# Fitting an antibody to elongation factor Tu

This site on bacterial elongation factor Tu poses a mixed chemical problem. Aromatic and aliphatic side chains lie among acids, bases and exposed loop backbone, so an antibody Fv must cover greasy surfaces while finding partners for the polar groups it buries.

Target sequence: MDDFSAYGLPHIKAEVNFLRTDDGGKNCPVRSGYRPNHLVKDDYLTSGTHQYLDKEWVYPGETACANIWFIMPEVYPHTMWPGRIFNLQEASRVVGTVKVLEVYEETLKAIP

Starting Fv: VH: QVQLQQWGAGLLKPSETLSLTCAVYGGSLSGYLYSWIRQPPGKGLEWIGEITYRGLVFYNPSLKSRVTISVDTSKNQFSLKLSSVTAADTAVYYCARDTEARIPDRTDNWGQGTLVTVSS VL: DVVMTQSPLSLPVTPGEPASISCRSSQSEFEIPTSGYLDWYLQKPGQSPQLLIYLVSLRSSGVPDRFSGSGSGTDFTLKISRVEAEDVGVYYCMQSTFFPQTFGQGTKVEIK

Residues are numbered sequentially along each chain, not by an antibody convention. All structures and binding effects here are computed, not measured. Each mutant is built on and compared with the working design, the best so far, and only a predicted improvement replaces it.

## VH L56R / VL P33D

Is predicted binding gained or reduced with VH L56R / VL P33D?

Result: Gained, and both mutations are kept. In CDR-H2, VH Leu56 only grazes the target, whereas arginine hydrogen-bonds to target His11, lies against Pro73 and forms a salt bridge with Glu74. In CDR-L1, VL Asp33 retains proline's contact with target Cys28 and adds a salt bridge to Lys26. Either charge pair could explain the gain.

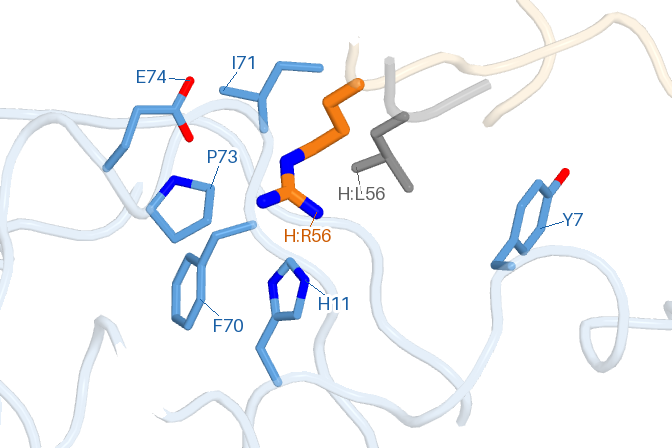
VH L56R with target His11, Pro73 and Glu74; close-ups show old side chains gray, new ones orange and target residues blue. Here and below, any dashes link polar atoms that lie close in one sampled model; the text follows the consensus of the predictions, so the two can differ.

## VL T97Q

Is the VL T97Q mutant predicted to bind less well than the working design?

Result: No, about as well, so threonine stays. Both residues at this CDR-L3 position touch target Tyr34 and make a backbone-to-backbone hydrogen bond with Arg35. Glutamine adds another bond to that backbone, but small losses elsewhere may offset it.

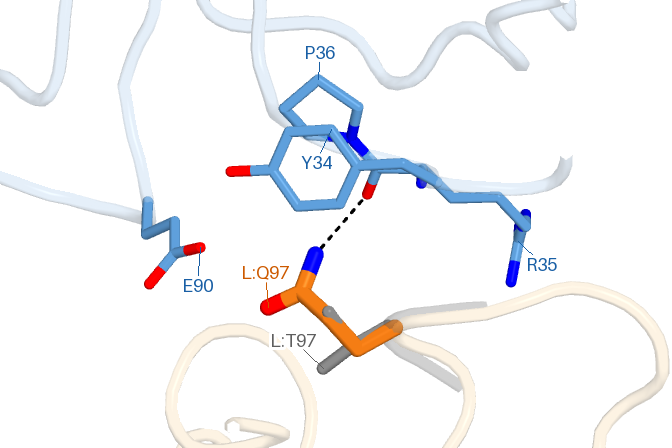
VL T97Q with target Tyr34 and Arg35.

## VL F98H

If VL F98H were the only difference from the working design, would predicted binding remain the same?

Result: No, it would fall sharply. VL Phe98 in CDR-L3 rests against target Val30, Arg31 and Tyr34, while histidine retains only Tyr34. The smaller, more polar ring probably covers this patch poorly.

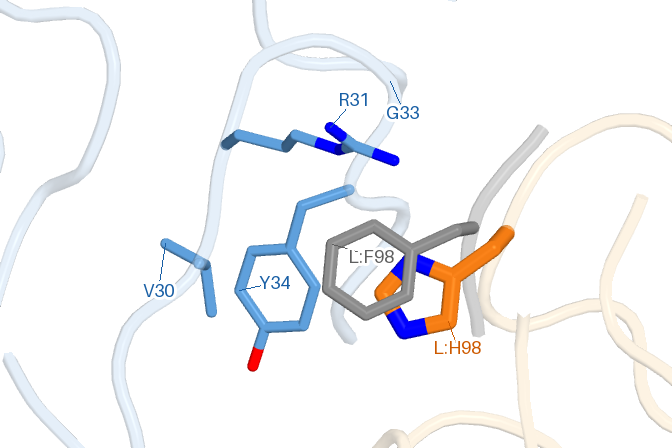
VL F98H with target Val30, Arg31 and Tyr34.

## VL I32W/F98K

Does VL I32W/F98K strengthen the Fv's modelled hold on the target?

Result: No, it gets much weaker. In CDR-L1, VL Ile32 touches target Trp57, but tryptophan merely brushes Cys28. VL Lys98 has no stable contact in place of phenylalanine's. The pose shifts, and the salt bridge from VH Glu50 to target Arg35 disappears. Losing Phe98 is a likely cause, though Trp32 may contribute.

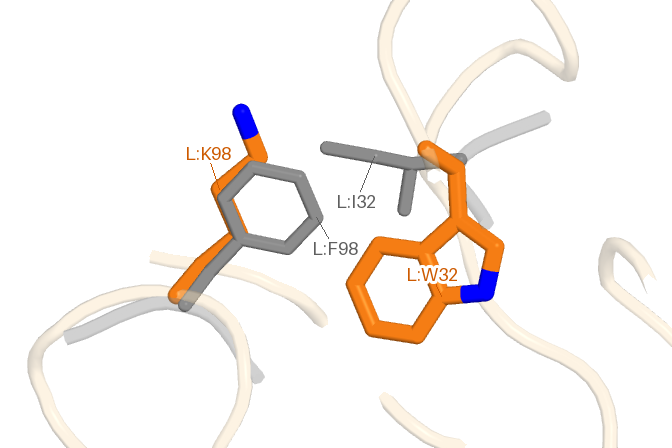
VL I32W/F98K, with the old binder overlaid on the new pose and no target residue near enough to draw.

## VH L33W / VL G36T

What would you expect the prediction to show for VH L33W / VL G36T?

Result: A decline. VH Leu33 in CDR-H1 contacts target Ile71 and Met72; tryptophan keeps only Ile71. VL Thr36 in CDR-L1 hydrogen-bonds to target Glu90, which glycine hardly reaches, but neighboring VL Leu55 loses target Ala91. Either larger residue may disturb the fit.

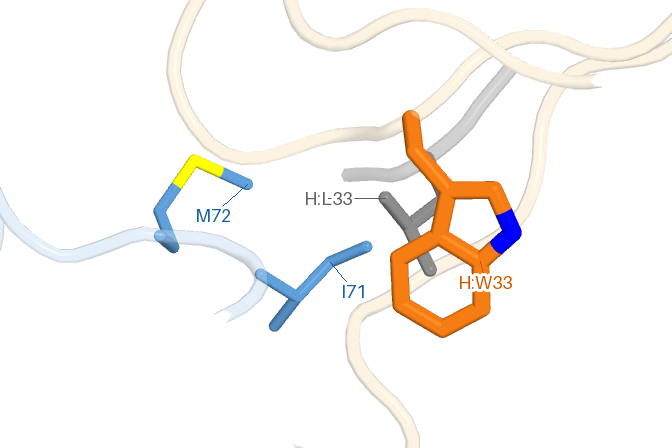
VH L33W with target Ile71 and Met72.

## VL F30R

Is computed binding gained or reduced with VL F30R?

Result: Gained, and arginine is carried forward. Both side chains at this CDR-L1 position lie against target Trp57, and VL Phe99 gains a backbone hydrogen bond to target Arg31. Arginine can form a cation–π interaction with tryptophan, but the contacts alone do not establish why it helps.

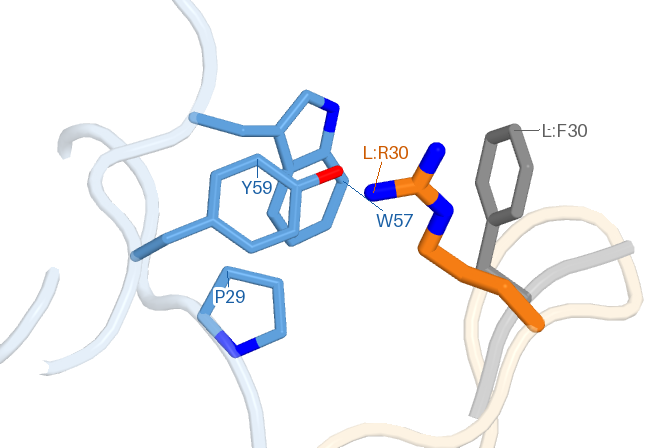
VL F30R with target Pro29, Trp57 and Tyr59.

## VL D33S/F98Y

Does the VL D33S/F98Y mutant bind less well than the working design in the model?

Result: Yes, far less well. VL Ser33 still touches target Cys28 but gives up the Lys26 salt bridge. VL Tyr98 preserves phenylalanine's contacts and adds target Gly33. The missing charge pair is a plausible cause, although a cost from tyrosine's hydroxyl cannot be excluded.

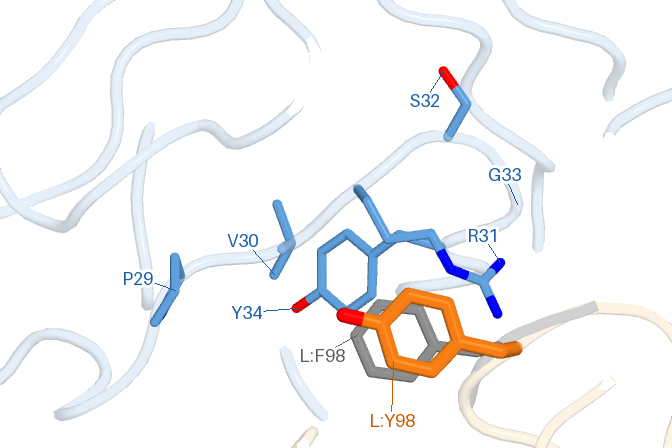
VL F98Y with target Val30, Arg31, Gly33 and Tyr34.

## VH E100I / VL Y37R

With VH E100I / VL Y37R as the only changes, would predicted binding remain the same?

Result: Yes, roughly, and neither is adopted. In CDR-H3, VH Glu100 hydrogen-bonds to target Tyr44 and Thr46, while isoleucine just skims Ile71. In CDR-L1, VL Arg37 keeps tyrosine's hydrogen bond to target Ser47, loses the one to Asn37 and approaches the like-charged Arg35. The contacts do not explain why these losses are tolerated.

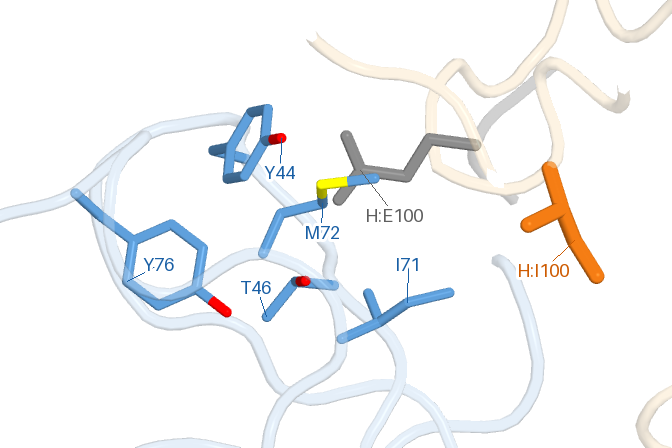
VH E100I with target Tyr44, Thr46, Ile71 and Met72.

## VL T97K

Does VL T97K strengthen predicted binding?

Result: No, it weakens it greatly. Lysine retains threonine's contacts and forms a salt bridge with target Glu90, but it also comes close to target Lys26. VL Asp33 no longer nestles against that lysine, and VL Ile32 loses target Trp57. Since neutral glutamine is tolerated here, the positive charge is the likelier problem.

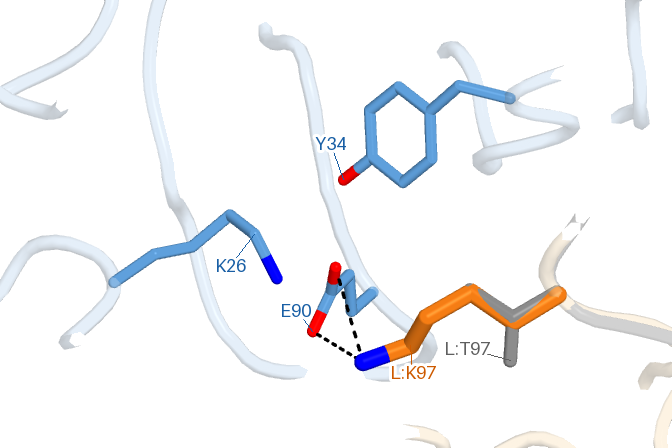
VL T97K with target Lys26, Tyr34 and Glu90.

## VH F58R

If you tried VH F58R, what modelled outcome would you anticipate?

Result: A steep decline. VH Phe58 in CDR-H2 sits against target Ile71. Arginine trades that nonpolar contact for a hydrogen bond to target Thr49 and puts its charge near Arg35. Repulsion and lost hydrophobic contact probably outweigh the new bond.

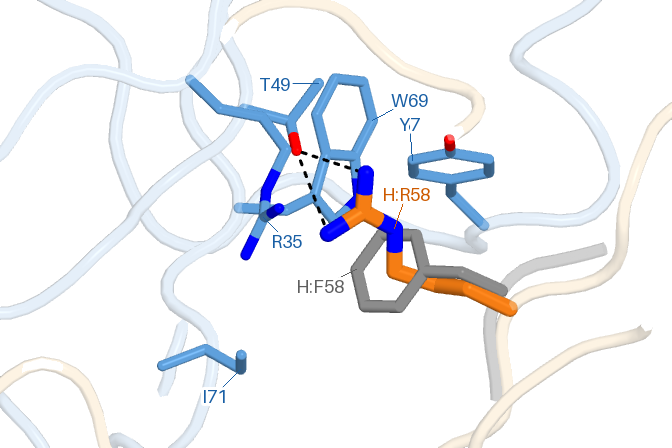
VH F58R with target Arg35, Thr49 and Ile71.

## VH F58Y / VL S35T

Is predicted binding gained or reduced with VH F58Y / VL S35T?

Result: Greatly reduced. VH Tyr58 keeps target Ile71 and adds Tyr7. VL Thr35 in CDR-L1 presses against target Glu90, which serine only brushes. Despite these additions, VH Arg56 loses its salt bridge to target Glu74. That may account for the drop, but neither mutation can be singled out.

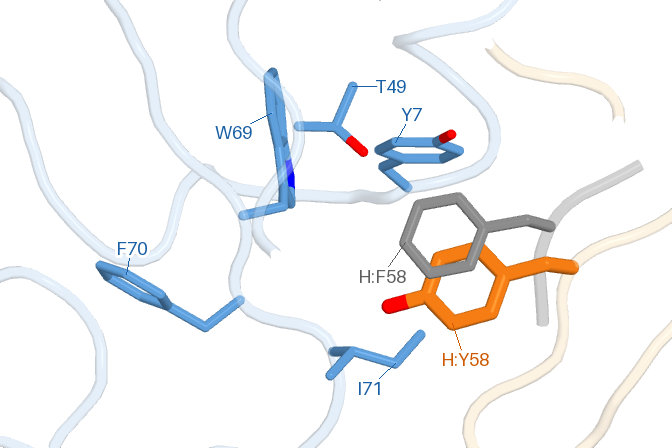
VH F58Y with target Tyr7 and Ile71.

## VH I103G / VL F99L

Is the VH I103G / VL F99L mutant expected to bind less well than the working design?

Result: No, it is predicted to bind better, and both mutations are kept. Glycine in CDR-H3 gives up VH Ile103's contact with target Ala91. In CDR-L3, VL Leu99 exchanges phenylalanine's contact with target Tyr7 for Met1 and Thr49, preserving the backbone bonds to Arg31 and Gly33. VH Arg56 and Glu100 gain hydrogen bonds to the target. The smaller residues may let the loops settle better, though their separate effects are unknown.

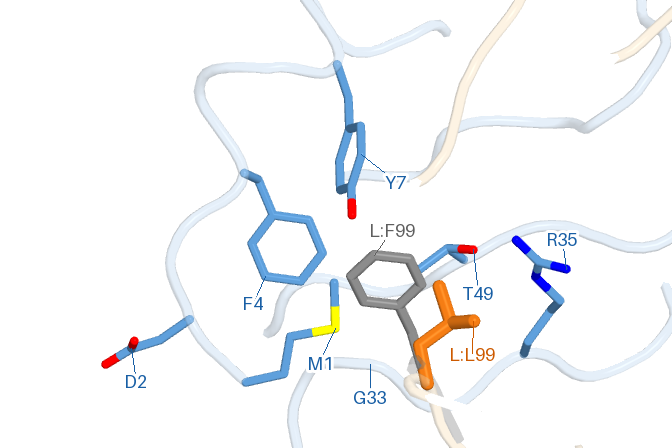
VL F99L with target Met1, Tyr7, Gly33 and Thr49.

## VH F58L / VL S35K

If VH F58L / VL S35K were the only differences, would computed binding remain the same?

Result: No, it would decrease. VH Phe58 now rests on target Tyr7, as does leucine. VL Ser35 now hydrogen-bonds to target Arg93, which lysine scarcely touches. Replacing that bond with a like charge may hurt, as may losing the aromatic ring.

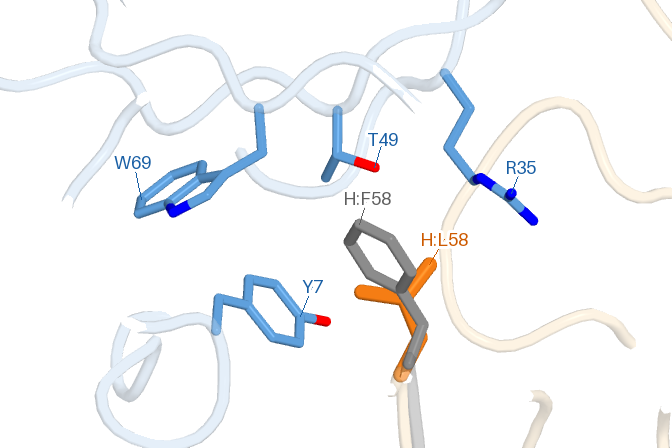
VH F58L with target Tyr7, Arg35, Thr49 and Trp69.

## VH Y53K / VL D33N

Does VH Y53K / VL D33N strengthen the predicted grip on the target?

Result: No, it becomes far weaker. Neither residue at VH position 53, in CDR-H2, makes a lasting target contact. VL Asn33 touches target Cys28 and hydrogen-bonds to Asn27, but loses aspartate's salt bridge and backbone bond to Lys26. As with serine, the missing charge is the leading suspect, though an indirect effect of VH Lys53 is possible.

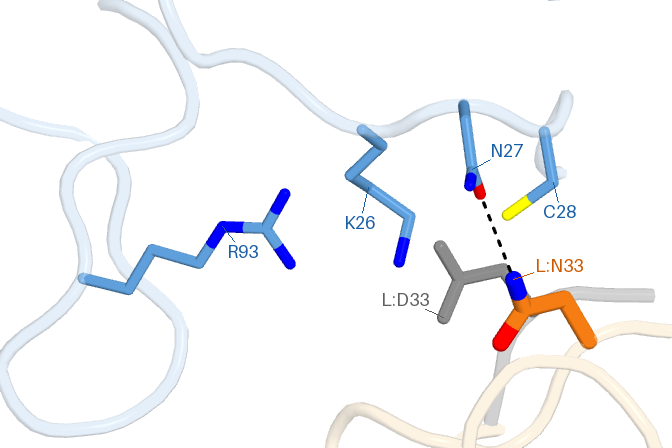
VL D33N with target Lys26, Asn27 and Cys28.

## The final design

The best design carries VH L56R/I103G and VL F30R/P33D/F99L. It is predicted to bind far better than the starting Fv, with a confidently modelled interface.

Final Fv: VH: QVQLQQWGAGLLKPSETLSLTCAVYGGSLSGYLYSWIRQPPGKGLEWIGEITYRGRVFYNPSLKSRVTISVDTSKNQFSLKLSSVTAADTAVYYCARDTEARGPDRTDNWGQGTLVTVSS VL: DVVMTQSPLSLPVTPGEPASISCRSSQSEREIDTSGYLDWYLQKPGQSPQLLIYLVSLRSSGVPDRFSGSGSGTDFTLKISRVEAEDVGVYYCMQSTFLPQTFGQGTKVEIK

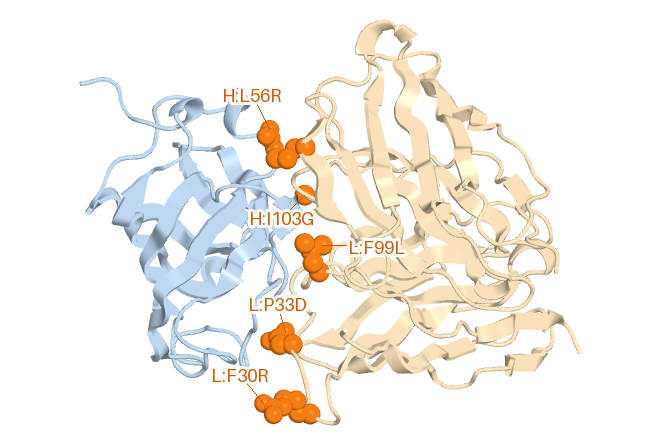
The final complex, with the target pale blue, the binder pale orange and side chains that differ from the start as orange spheres.

## What this target wants

The predictions favor complementary charges: VL Asp33 facing target Lys26, VH Arg56 facing Glu74, and VH Glu50 and Lys64, both unvaried, facing Arg35 and Asp3. They also favor VL Arg30 beside target Trp57.

For nonpolar contact, they favor phenylalanine at VL 98 against target Val30, Arg31 and Tyr34, and at VH 58 near Tyr7 and Ile71. Aliphatic VH Leu33, VL Ile32 and VL Leu99 complete the fit, the last supported only together with VH Gly103. VL 97 accepts neutral threonine or glutamine, both of which preserve the backbone bond to target Arg35.

The predictions disfavor positive charge at VL 97 or VH 58 and histidine at VL 98. Paired mutations also caution against neutralizing VL Asp33 or enlarging VL Ser35. On this surface, a new hydrogen bond or salt bridge can accompany weaker predicted binding, so weigh it against nearby charges and the contacts it displaces.